# Side-chain changes in a minibinder against SirA

The starting design was an 85-residue helical minibinder modelled against SirA, the sporulation inhibitor of replication protein from Pullulanibacillus. It rested on the target mainly through its second and fifth helices.

Target sequence: MRLYEIYLVHEHVANDYFGKDEKLFQLFVEMKTTQDMDLKEIINKQIKYVTQTIPALTVFHCVERKARFTQNKYLHKAWQDLRISDGKGFVNLRCLSGHLIVEATGSLNQEAWVFEVLRTLDDYFLAVDCQNYNSGWLKPPKTVALIKTKSEV

Starting binder sequence: MSEEKRKEIRKEVRKVAKKILEKAKKQGKSPNLVAFQLLNEGFGVVNFIVNGNPSAALYEKYLNEDSEEALDAIQELDKVIEEVQ

Backbone model:
Amino acid sequence: MRLYEIYLVHEHVANDYFGKDEKLFQLFVEMKTTQDMDLKEIINKQIKYVTQTIPALTVFHCVERKARFTQNKYLHKAWQDLRISDGKGFVNLRCLSGHLIVEATGSLNQEAWVFEVLRTLDDYFLAVDCQNYNSGWLKPPKTVALIKTKSEV
Amino acid sequence: MSEEKRKEIRKEVRKVAKKILEKAKKQGKSPNLVAFQLLNEGFGVVNFIVNGNPSAALYEKYLNEDSEEALDAIQELDKVIEEVQ
């Protein structure tokens, strides 16, 4: 099972970190790895400062629409959860406060399918890989493609 | 569709959404969860605005037809959720 947290970073923050994105990526990774609750609270406030509200209904609508136009995709909706399966695996999309959760099984194309929708909606979606403790942009800057190579088959 | 008509649809969506979601907040309910319930239970946002008779069939029609009206309504609903929270 692959697990991602998706955040939407303010454009001005992304611009300020151009060429030093590692500091921004490390902030989100440290939120996942830090055991000190006082430090975790500081990191959480920094994350809230650099991120903006995700238009979750728009995201779900666009993912649902793409699923309905794709053969051999089975759509299941419940509350703030959306599951898309193809008989070989699935991807789950869930809306939480301040971020999205993406869970995937089977081929790497399962979550890449959702990430494609996100990239069309905004340039500044940031994904946190919760199992490998790394993060990066869903839409690569002209000079960085590390997240893209991890999300491809 | 004309830009004037799209503005009218956005105005109607905001009016209806504010009424429903502000009421939900006063009742201690999450505006975000209520908005997902409206969409998931066949309550078509565009049908709610145009005809006053929401239904899943109208919502699915706009989804399947890649309607600009449905996308406008959904985007406006996201904005109202942000304002109400």
């Amino acid at each position: 099972m692959r697990l991602y947290e998706i955040y939407l970073v303010h454009e001005h923050v992304a611009n300020d970190y151009f060429g030093k994105d590692e500091k921004l990526f490390q902030l989100f990774v440290e939120m996942k790895t830090t055991q000190d609750m006082d430090l975790k609270e500081i990191i959480n406030k920094q994350i809230k400062y650099v991120t903006q509200t995700i238009p979750a209904l728009t995201v779900f609508h666009c993912v649902e629409r793409k699923a309905r136009f794709t053969q051999n995709k089975y759509l299941h909706k419940a509350w703030q959860d959306l599951r898309i399966s193809d008989g070989k695996g699935f991807v789950n999309l869930r809306c939480l406060s301040g971020h999205l959760i993406v869970e995937a099984t089977g081929s790497l194309n399962q979550e890449a399918w959702v990430f494609e929708v996100l990239r069309t909606l905004d340039d500044y979606f940031l994904a946190v890989d919760c199992q490998n403790y790394n993060s990066g942009w869903l839409k690569p800057p002209k000079t960085v493609a590390l997240i893209k190579t991890k999300s491809e088959v | 569709m004309s830009e004037e008509k799209r503005k009218e649809i956005r105005k109607e969506v905001r009016k209806v959404a504010k009424k429903i979601l502000e009421k939900a907040k006063k009742q201690g309910k999450s505006p975000n969860l209520v908005a997902f319930q409206l969409l998931n239970e066949g309550f078509g946002v565009v049908n709610f605005i145009v005809n006053g008779n929401p239904s899943a069939a109208l919502y699915e029609k706009y989804l399947n037809e890649d309607s600009e009206e449905a996308l406008d309504a959904i985007q406006e609903l996201d904005k109202v959720i942000e304002e109400v929270q």

The interface centred on the target's helical Leu57, which was surrounded by binder Phe36 and Leu39 from helix 2 and Ile74, Leu77, Asp78 and Ile81 from helix 5. Asp78 also hydrogen-bonded to the target backbone from Ala56 to Thr58, while helix 2 lay against a target loop carrying Trp79 and Gln80. All structures and binding changes described here were computed, and none was confirmed by measurement.

Each variant was made from, and compared with, the best design up to that point, called the baseline.

## Asn64 to Lys and Glu82 to Gln

Taken together, Asn64 to Lys and Glu82 to Gln were predicted to disfavor binding. Binder Asn64, in a loop, had made no lasting contact, whereas Glu82 on helix 5 had hydrogen-bonded to target Thr53. The variant could not be placed reliably on the target, leaving the cause unresolved. The starting design remained the baseline.

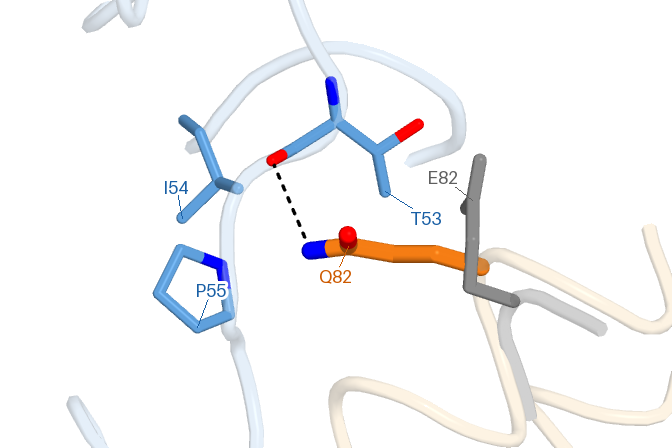
Glu82 to Gln, with the old side chain in gray, the new one in orange, and target Thr53, Ile54 and Pro55 in blue. Each close-up shows one of several predicted models, with close polar atoms joined by dashes; some don't hold up in repeat predictions, and the text doesn't count them.

## Leu63 to His and Glu82 to Ala

In the variant with Leu63 to His and Glu82 to Ala, predicted binding was stronger than in the baseline. Binder position 63, on helix 4, had no consistent target contact with either side chain. Ala82 still touched target Thr53 but gave up the hydrogen bond. Elsewhere, binder Ala35 reached target Leu57, and binder Leu33 left target Trp79. The hydrogen bond thus seemed dispensable, though the contacts did not clearly explain the gain. Both mutations were carried forward.

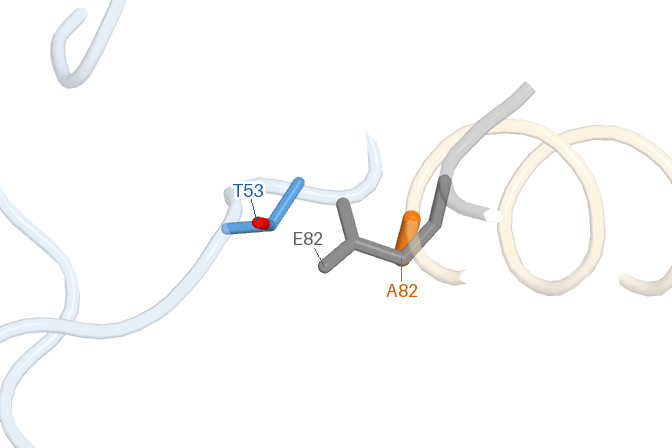
Glu82 to Ala beside target Thr53.

## Glu65 to Asp

For Glu65 to Asp, the prediction was that binding went down. In the baseline, this binder loop residue had a backbone hydrogen bond with target His61, which Asp65 only grazed. Because the charge was unchanged, the loss may have reflected aspartate's different backbone preferences. Glu65 was retained.

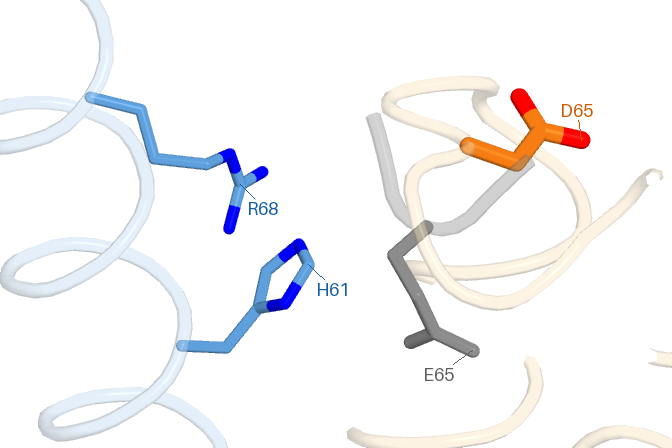
Glu65 to Asp with target His61 and Arg68.

## Phe36 to Tyr and Asp66 to Asn

Under Phe36 to Tyr and Asp66 to Asn, computed affinity for the target fell. Binder Phe36 had spanned target Ala56, Leu57, Phe60, Trp79, Gln80 and Cys95, but Tyr36 reached only Trp79. In the binder loop, Asn66 lost the aspartate's backbone hydrogen bond with target Arg65, salt bridge to Arg68 and contact with Phe69. The binder also shifted, shedding other helix 2 contacts. Either the added hydroxyl or the missing charge could have been responsible, and neither mutation was kept.

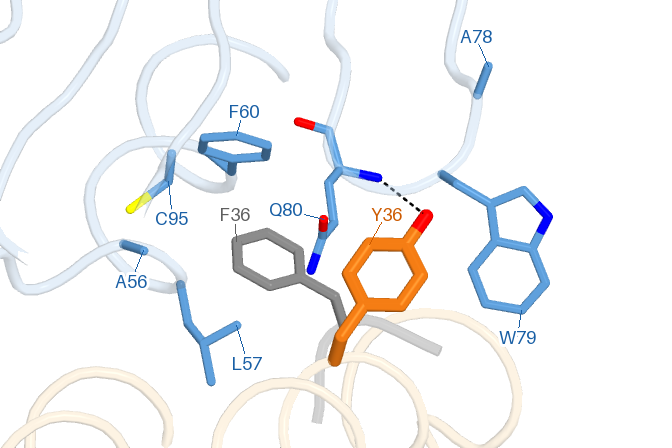
Phe36 to Tyr among target residues including Leu57, Phe60, Trp79 and Gln80.

## Gln75 to Asn and Ile81 to Lys

With Gln75 to Asn and Ile81 to Lys, modelled binding was far worse. On binder helix 5, Gln75 had rested against target Thr58 and Ile81 against target Leu57. No dependable arrangement emerged for the variant. A shorter reach toward Thr58 and a charge beside the nonpolar Leu57 were both plausible costs. The pair was discarded.

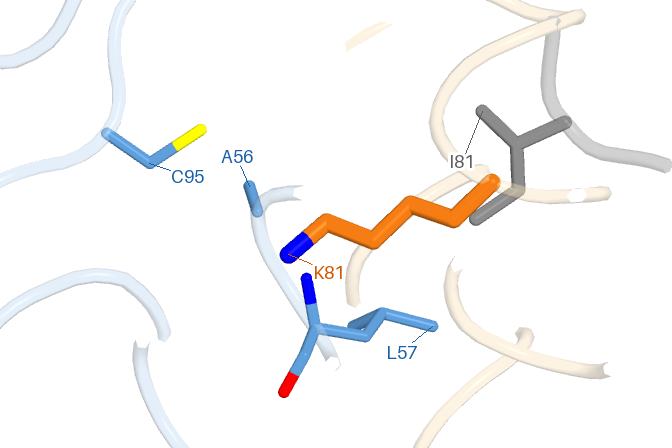
Ile81 to Lys, laid onto the baseline's pose, with target Ala56, Leu57 and Cys95.

## Gln37 to Phe

Taken on its own, Gln37 to Phe was predicted to disfavor binding strongly. Gln37, on binder helix 2, had lain against target Trp79. An aromatic ring might seem a natural partner for tryptophan, but the variant settled into no trustworthy position, so its contacts offered no explanation. Gln37 stayed.

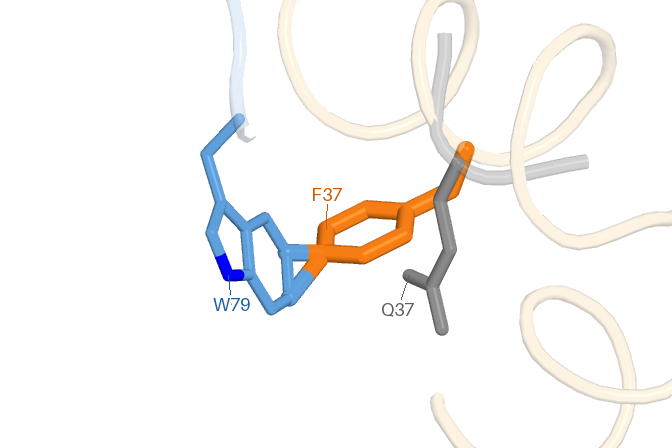
Gln37 to Phe next to target Trp79.

## Asn32 to Leu

The Asn32 to Leu variant was expected to bind more tightly than the baseline. Asn32, on binder helix 2, had only brushed target Gln80 and Cys95. Leu32 instead nestled against target Ala56 and Leu57, and neighboring binder Leu33 regained target Trp79. Replacing an amide with a similarly sized hydrocarbon probably suited the nonpolar surface around Leu57. The mutation joined the baseline.

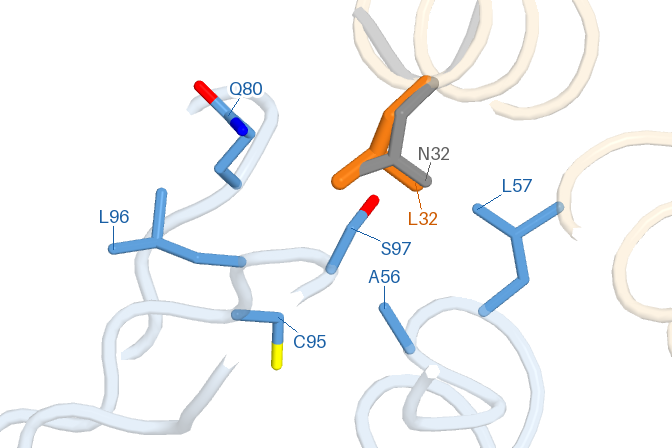
Asn32 to Leu with target residues including Ala56, Leu57, Gln80 and Cys95.

## Leu33 to Phe and Ile74 to Phe

For Leu33 to Phe with Ile74 to Phe, predicted binding was sharply down. Binder Leu33 had touched target Trp79 and Gln80, while binder Ile74 had fitted against target Leu57, Thr58 and His61. The variant's placement was uncertain. A larger, rigid ring may have crowded either site, but the effects could not be separated. Both mutations were dropped.

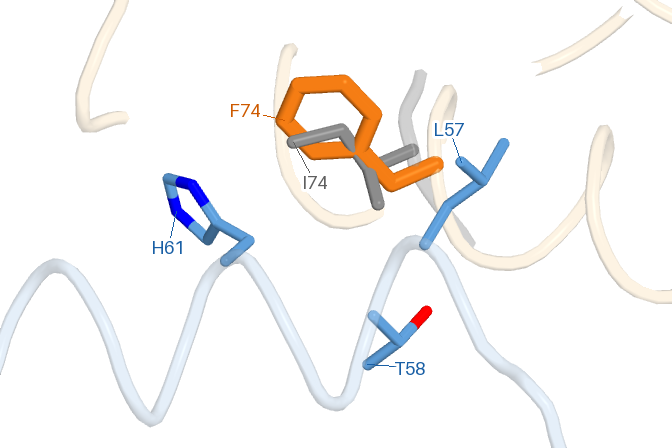
Ile74 to Phe with target Leu57, Thr58 and His61.

## Asp78 to Tyr and Ile81 to Leu

Under Asp78 to Tyr and Ile81 to Leu, computed affinity dropped steeply. Binder Asp78 had hydrogen-bonded to the backbone of target Ala56, Leu57 and Thr58 and to the Thr58 side chain, while binder Ile81 had flanked Leu57. A small carboxylate suits the exposed backbone amides at the start of a helix, a role tyrosine is poorly shaped to fill. That was a likely cause, although the variant gave no credible complex and Leu81 may have contributed. The baseline stood.

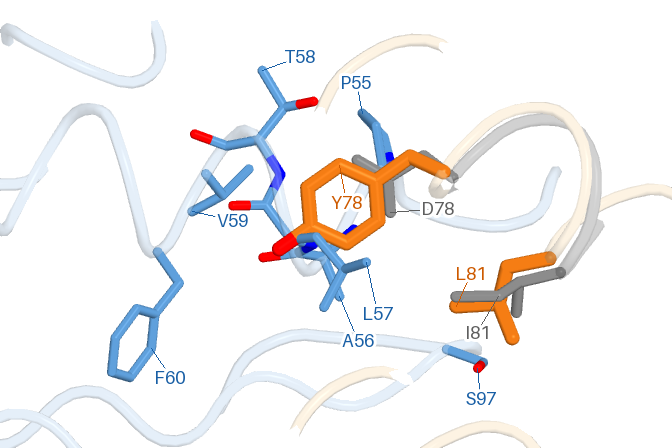
Asp78 to Tyr and Ile81 to Leu, laid onto the baseline's pose, with target Pro55 through Phe60 and Ser97.

## Leu32 to Phe and Gln37 to Phe

With Leu32 to Phe and Gln37 to Phe, modelled binding was worse. Binder Phe32 kept target Ala56 and Leu57 and extended to Phe60 and Cys95, while Phe37 maintained the contact with target Trp79. Binder Asn40 gained target Lys77, but binder Ala35 and Asp66 parted from target Leu57 and Phe69, respectively. The wider reach of the rings may have come at the expense of fit elsewhere. Neither was retained.

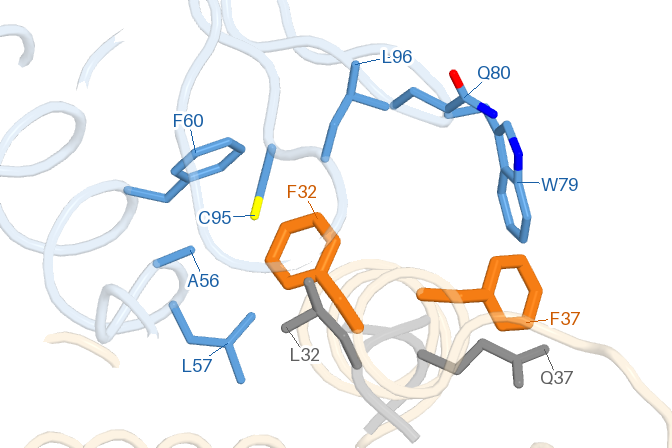
Leu32 to Phe and Gln37 to Phe with target residues including Leu57, Phe60, Trp79 and Cys95.

## Phe36 to Leu and Ile74 to Val

As a pair, Phe36 to Leu and Ile74 to Val were predicted to disfavor binding heavily. Binder Leu36 held target Leu57 and Phe60 but no longer reached Ala56, Trp79 or Gln80. Val74 touched the same target residues as isoleucine had. The salt bridge from binder Asp66 to target Arg68 also disappeared, as did the contact of binder Ala82 with target Thr53. Losing the link from position 36 to the target loop was a plausible cause. The baseline was unchanged.

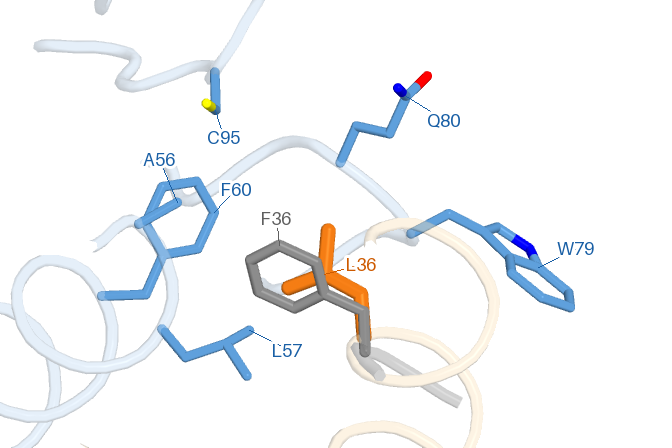
Phe36 to Leu with target Ala56, Leu57, Phe60, Trp79, Gln80 and Cys95.

## Phe36 to Lys and Ile74 to Val

In the variant with Phe36 to Lys and Ile74 to Val, predicted binding was stronger than in the baseline. Binder Lys36 ran along target Leu57, Phe60, Trp79 and Gln80 and added hydrogen bonds to the backbone of Ala78 and Trp79. Binder Asn40 also bonded to the target's Ala78 backbone, and binder Leu32 reached target Cys95, although binder Ala35 lost target Leu57.

The preceding variant also carried Val74, so the difference between the two lay at position 36. Lysine's hydrocarbon stem probably replaced much of the ring's nonpolar contact while its amino group engaged backbone carbonyls. Valine's own contribution was not isolated. Both mutations were carried forward.

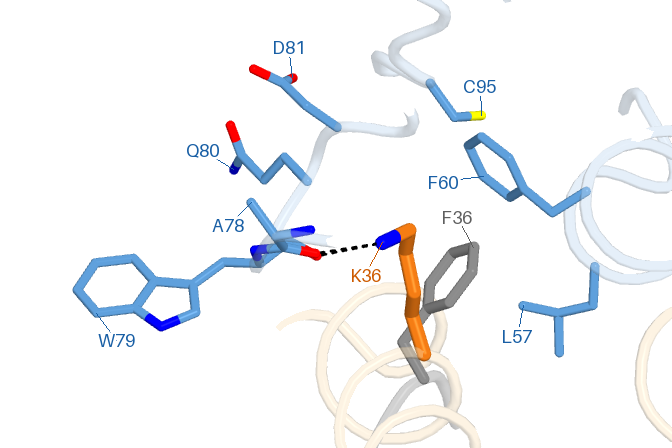
Phe36 to Lys with target residues including Leu57, Phe60, Ala78, Trp79 and Gln80.

## Gln75 to Asn

For Gln75 to Asn alone, predicted binding was far down. Binder Gln75 had leaned on target Thr58, which asparagine, one methylene shorter, scarcely reached. The amide was preserved, so length or asparagine's poorer fit in helices probably mattered. This mutation could also have accounted for the earlier loss alongside Ile81 to Lys, leaving that lysine's effect unknown. Gln75 was kept.

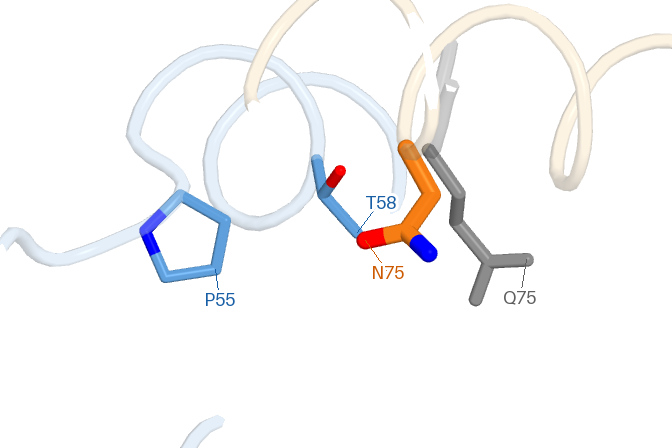
Gln75 to Asn beside target Pro55 and Thr58.

## Asp66 to Gln

Under Asp66 to Gln, computed affinity went down. Binder Gln66 still touched target Phe69 but could not form the salt bridge to target Arg68, and adjacent binder Glu65 lost its backbone hydrogen bond with target His61. The negative charge probably helped hold this loop against the target, consistent with the earlier variant containing Asn66. Asp66 remained.

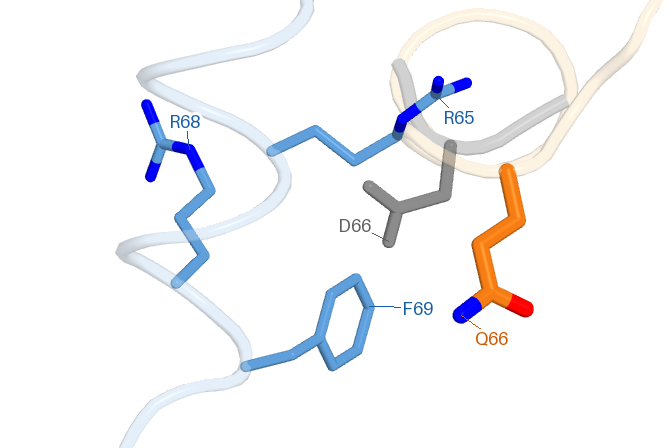
Asp66 to Gln with target Arg65, Arg68 and Phe69.

## Glu65 to Pro

With Glu65 to Pro, modelled binding was better. Binder Pro65 preserved the backbone hydrogen bond with target His61 and added contact with target Arg68. Elsewhere, binder Lys36 left target Gln80, and binder Asn40 lost its bond to target Ala78. Proline restricts backbone rotation and may have steadied a loop shape that aspartate had disturbed. The mutation was adopted.

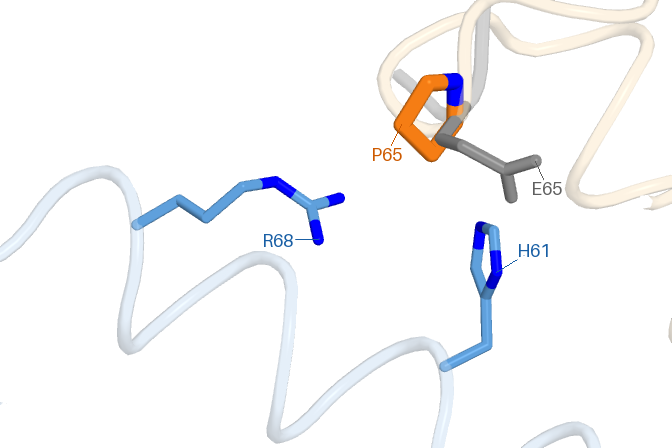
Glu65 to Pro with target His61 and Arg68.

## Leu39 to Asn and Val74 to Leu

Taken together, Leu39 to Asn and Val74 to Leu were predicted to weaken binding greatly. Binder Leu39 had helped cover target Leu57, whereas Asn39 made no persistent contact. Leu74 met target Leu57 and His61, as valine had. Binder Leu32 came away from target Ala56 and Leu57, and binder Lys36 traded its packing against target Trp79 for Leu57 and Gln80. A polar residue in the nonpolar cluster was a likely cause, though the bulkier Leu74 could not be excluded. Neither mutation was kept.

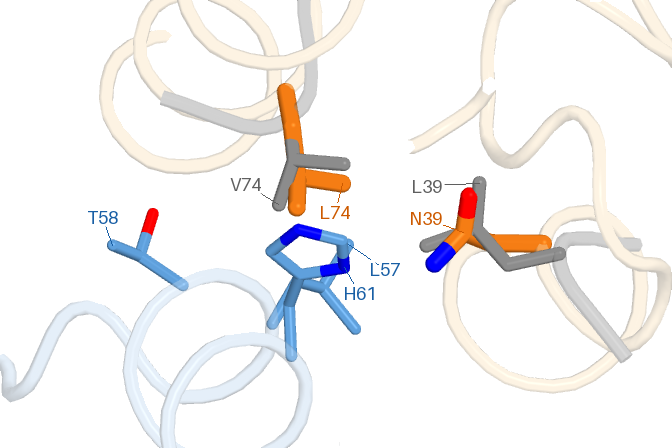
Val74 to Leu and Leu39 to Asn with target Leu57, Thr58 and His61.

## The final design

The best design overall combined Asn32 to Leu, Phe36 to Lys, Leu63 to His, Glu65 to Pro, Ile74 to Val and Glu82 to Ala. It was predicted to bind far better than the starting design, and its interface was modelled with confidence.

Final binder sequence: MSEEKRKEIRKEVRKVAKKILEKAKKQGKSPLLVAKQLLNEGFGVVNFIVNGNPSAALYEKYHNPDSEEALDAVQELDKVIAEVQ

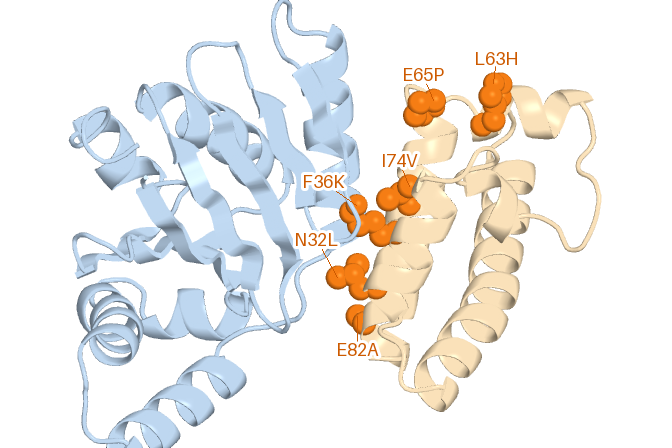
The final complex, with the target in pale blue, the binder in pale orange and the side chains that differ from the start as orange spheres.

## What SirA wants from a binder

The predictions favored an aliphatic cluster around target Leu57, supplied by binder Leu32, Leu39, Val74, Leu77 and Ile81, with binder Leu33 covering target Trp79 and Gln80. Polar anchors bordered this cluster: binder Asp78 met the backbone at the start of the target helix, and the long Lys36 reached the backbone of target Ala78 and Trp79. The predictions also favored glutamine at binder position 75 against target Thr58, proline at 65 beside target His61, and an acidic side chain at 66 opposite target Arg68.

On the binder, they argued against shortening Gln75, neutralizing Asp66, or placing aspartate at 65 or phenylalanine at 37. With less certainty, because these mutations came in pairs, they disfavored aromatic rings at 32, 33, 74 and 78, leucine or tyrosine at 36, and a polar side chain at 39.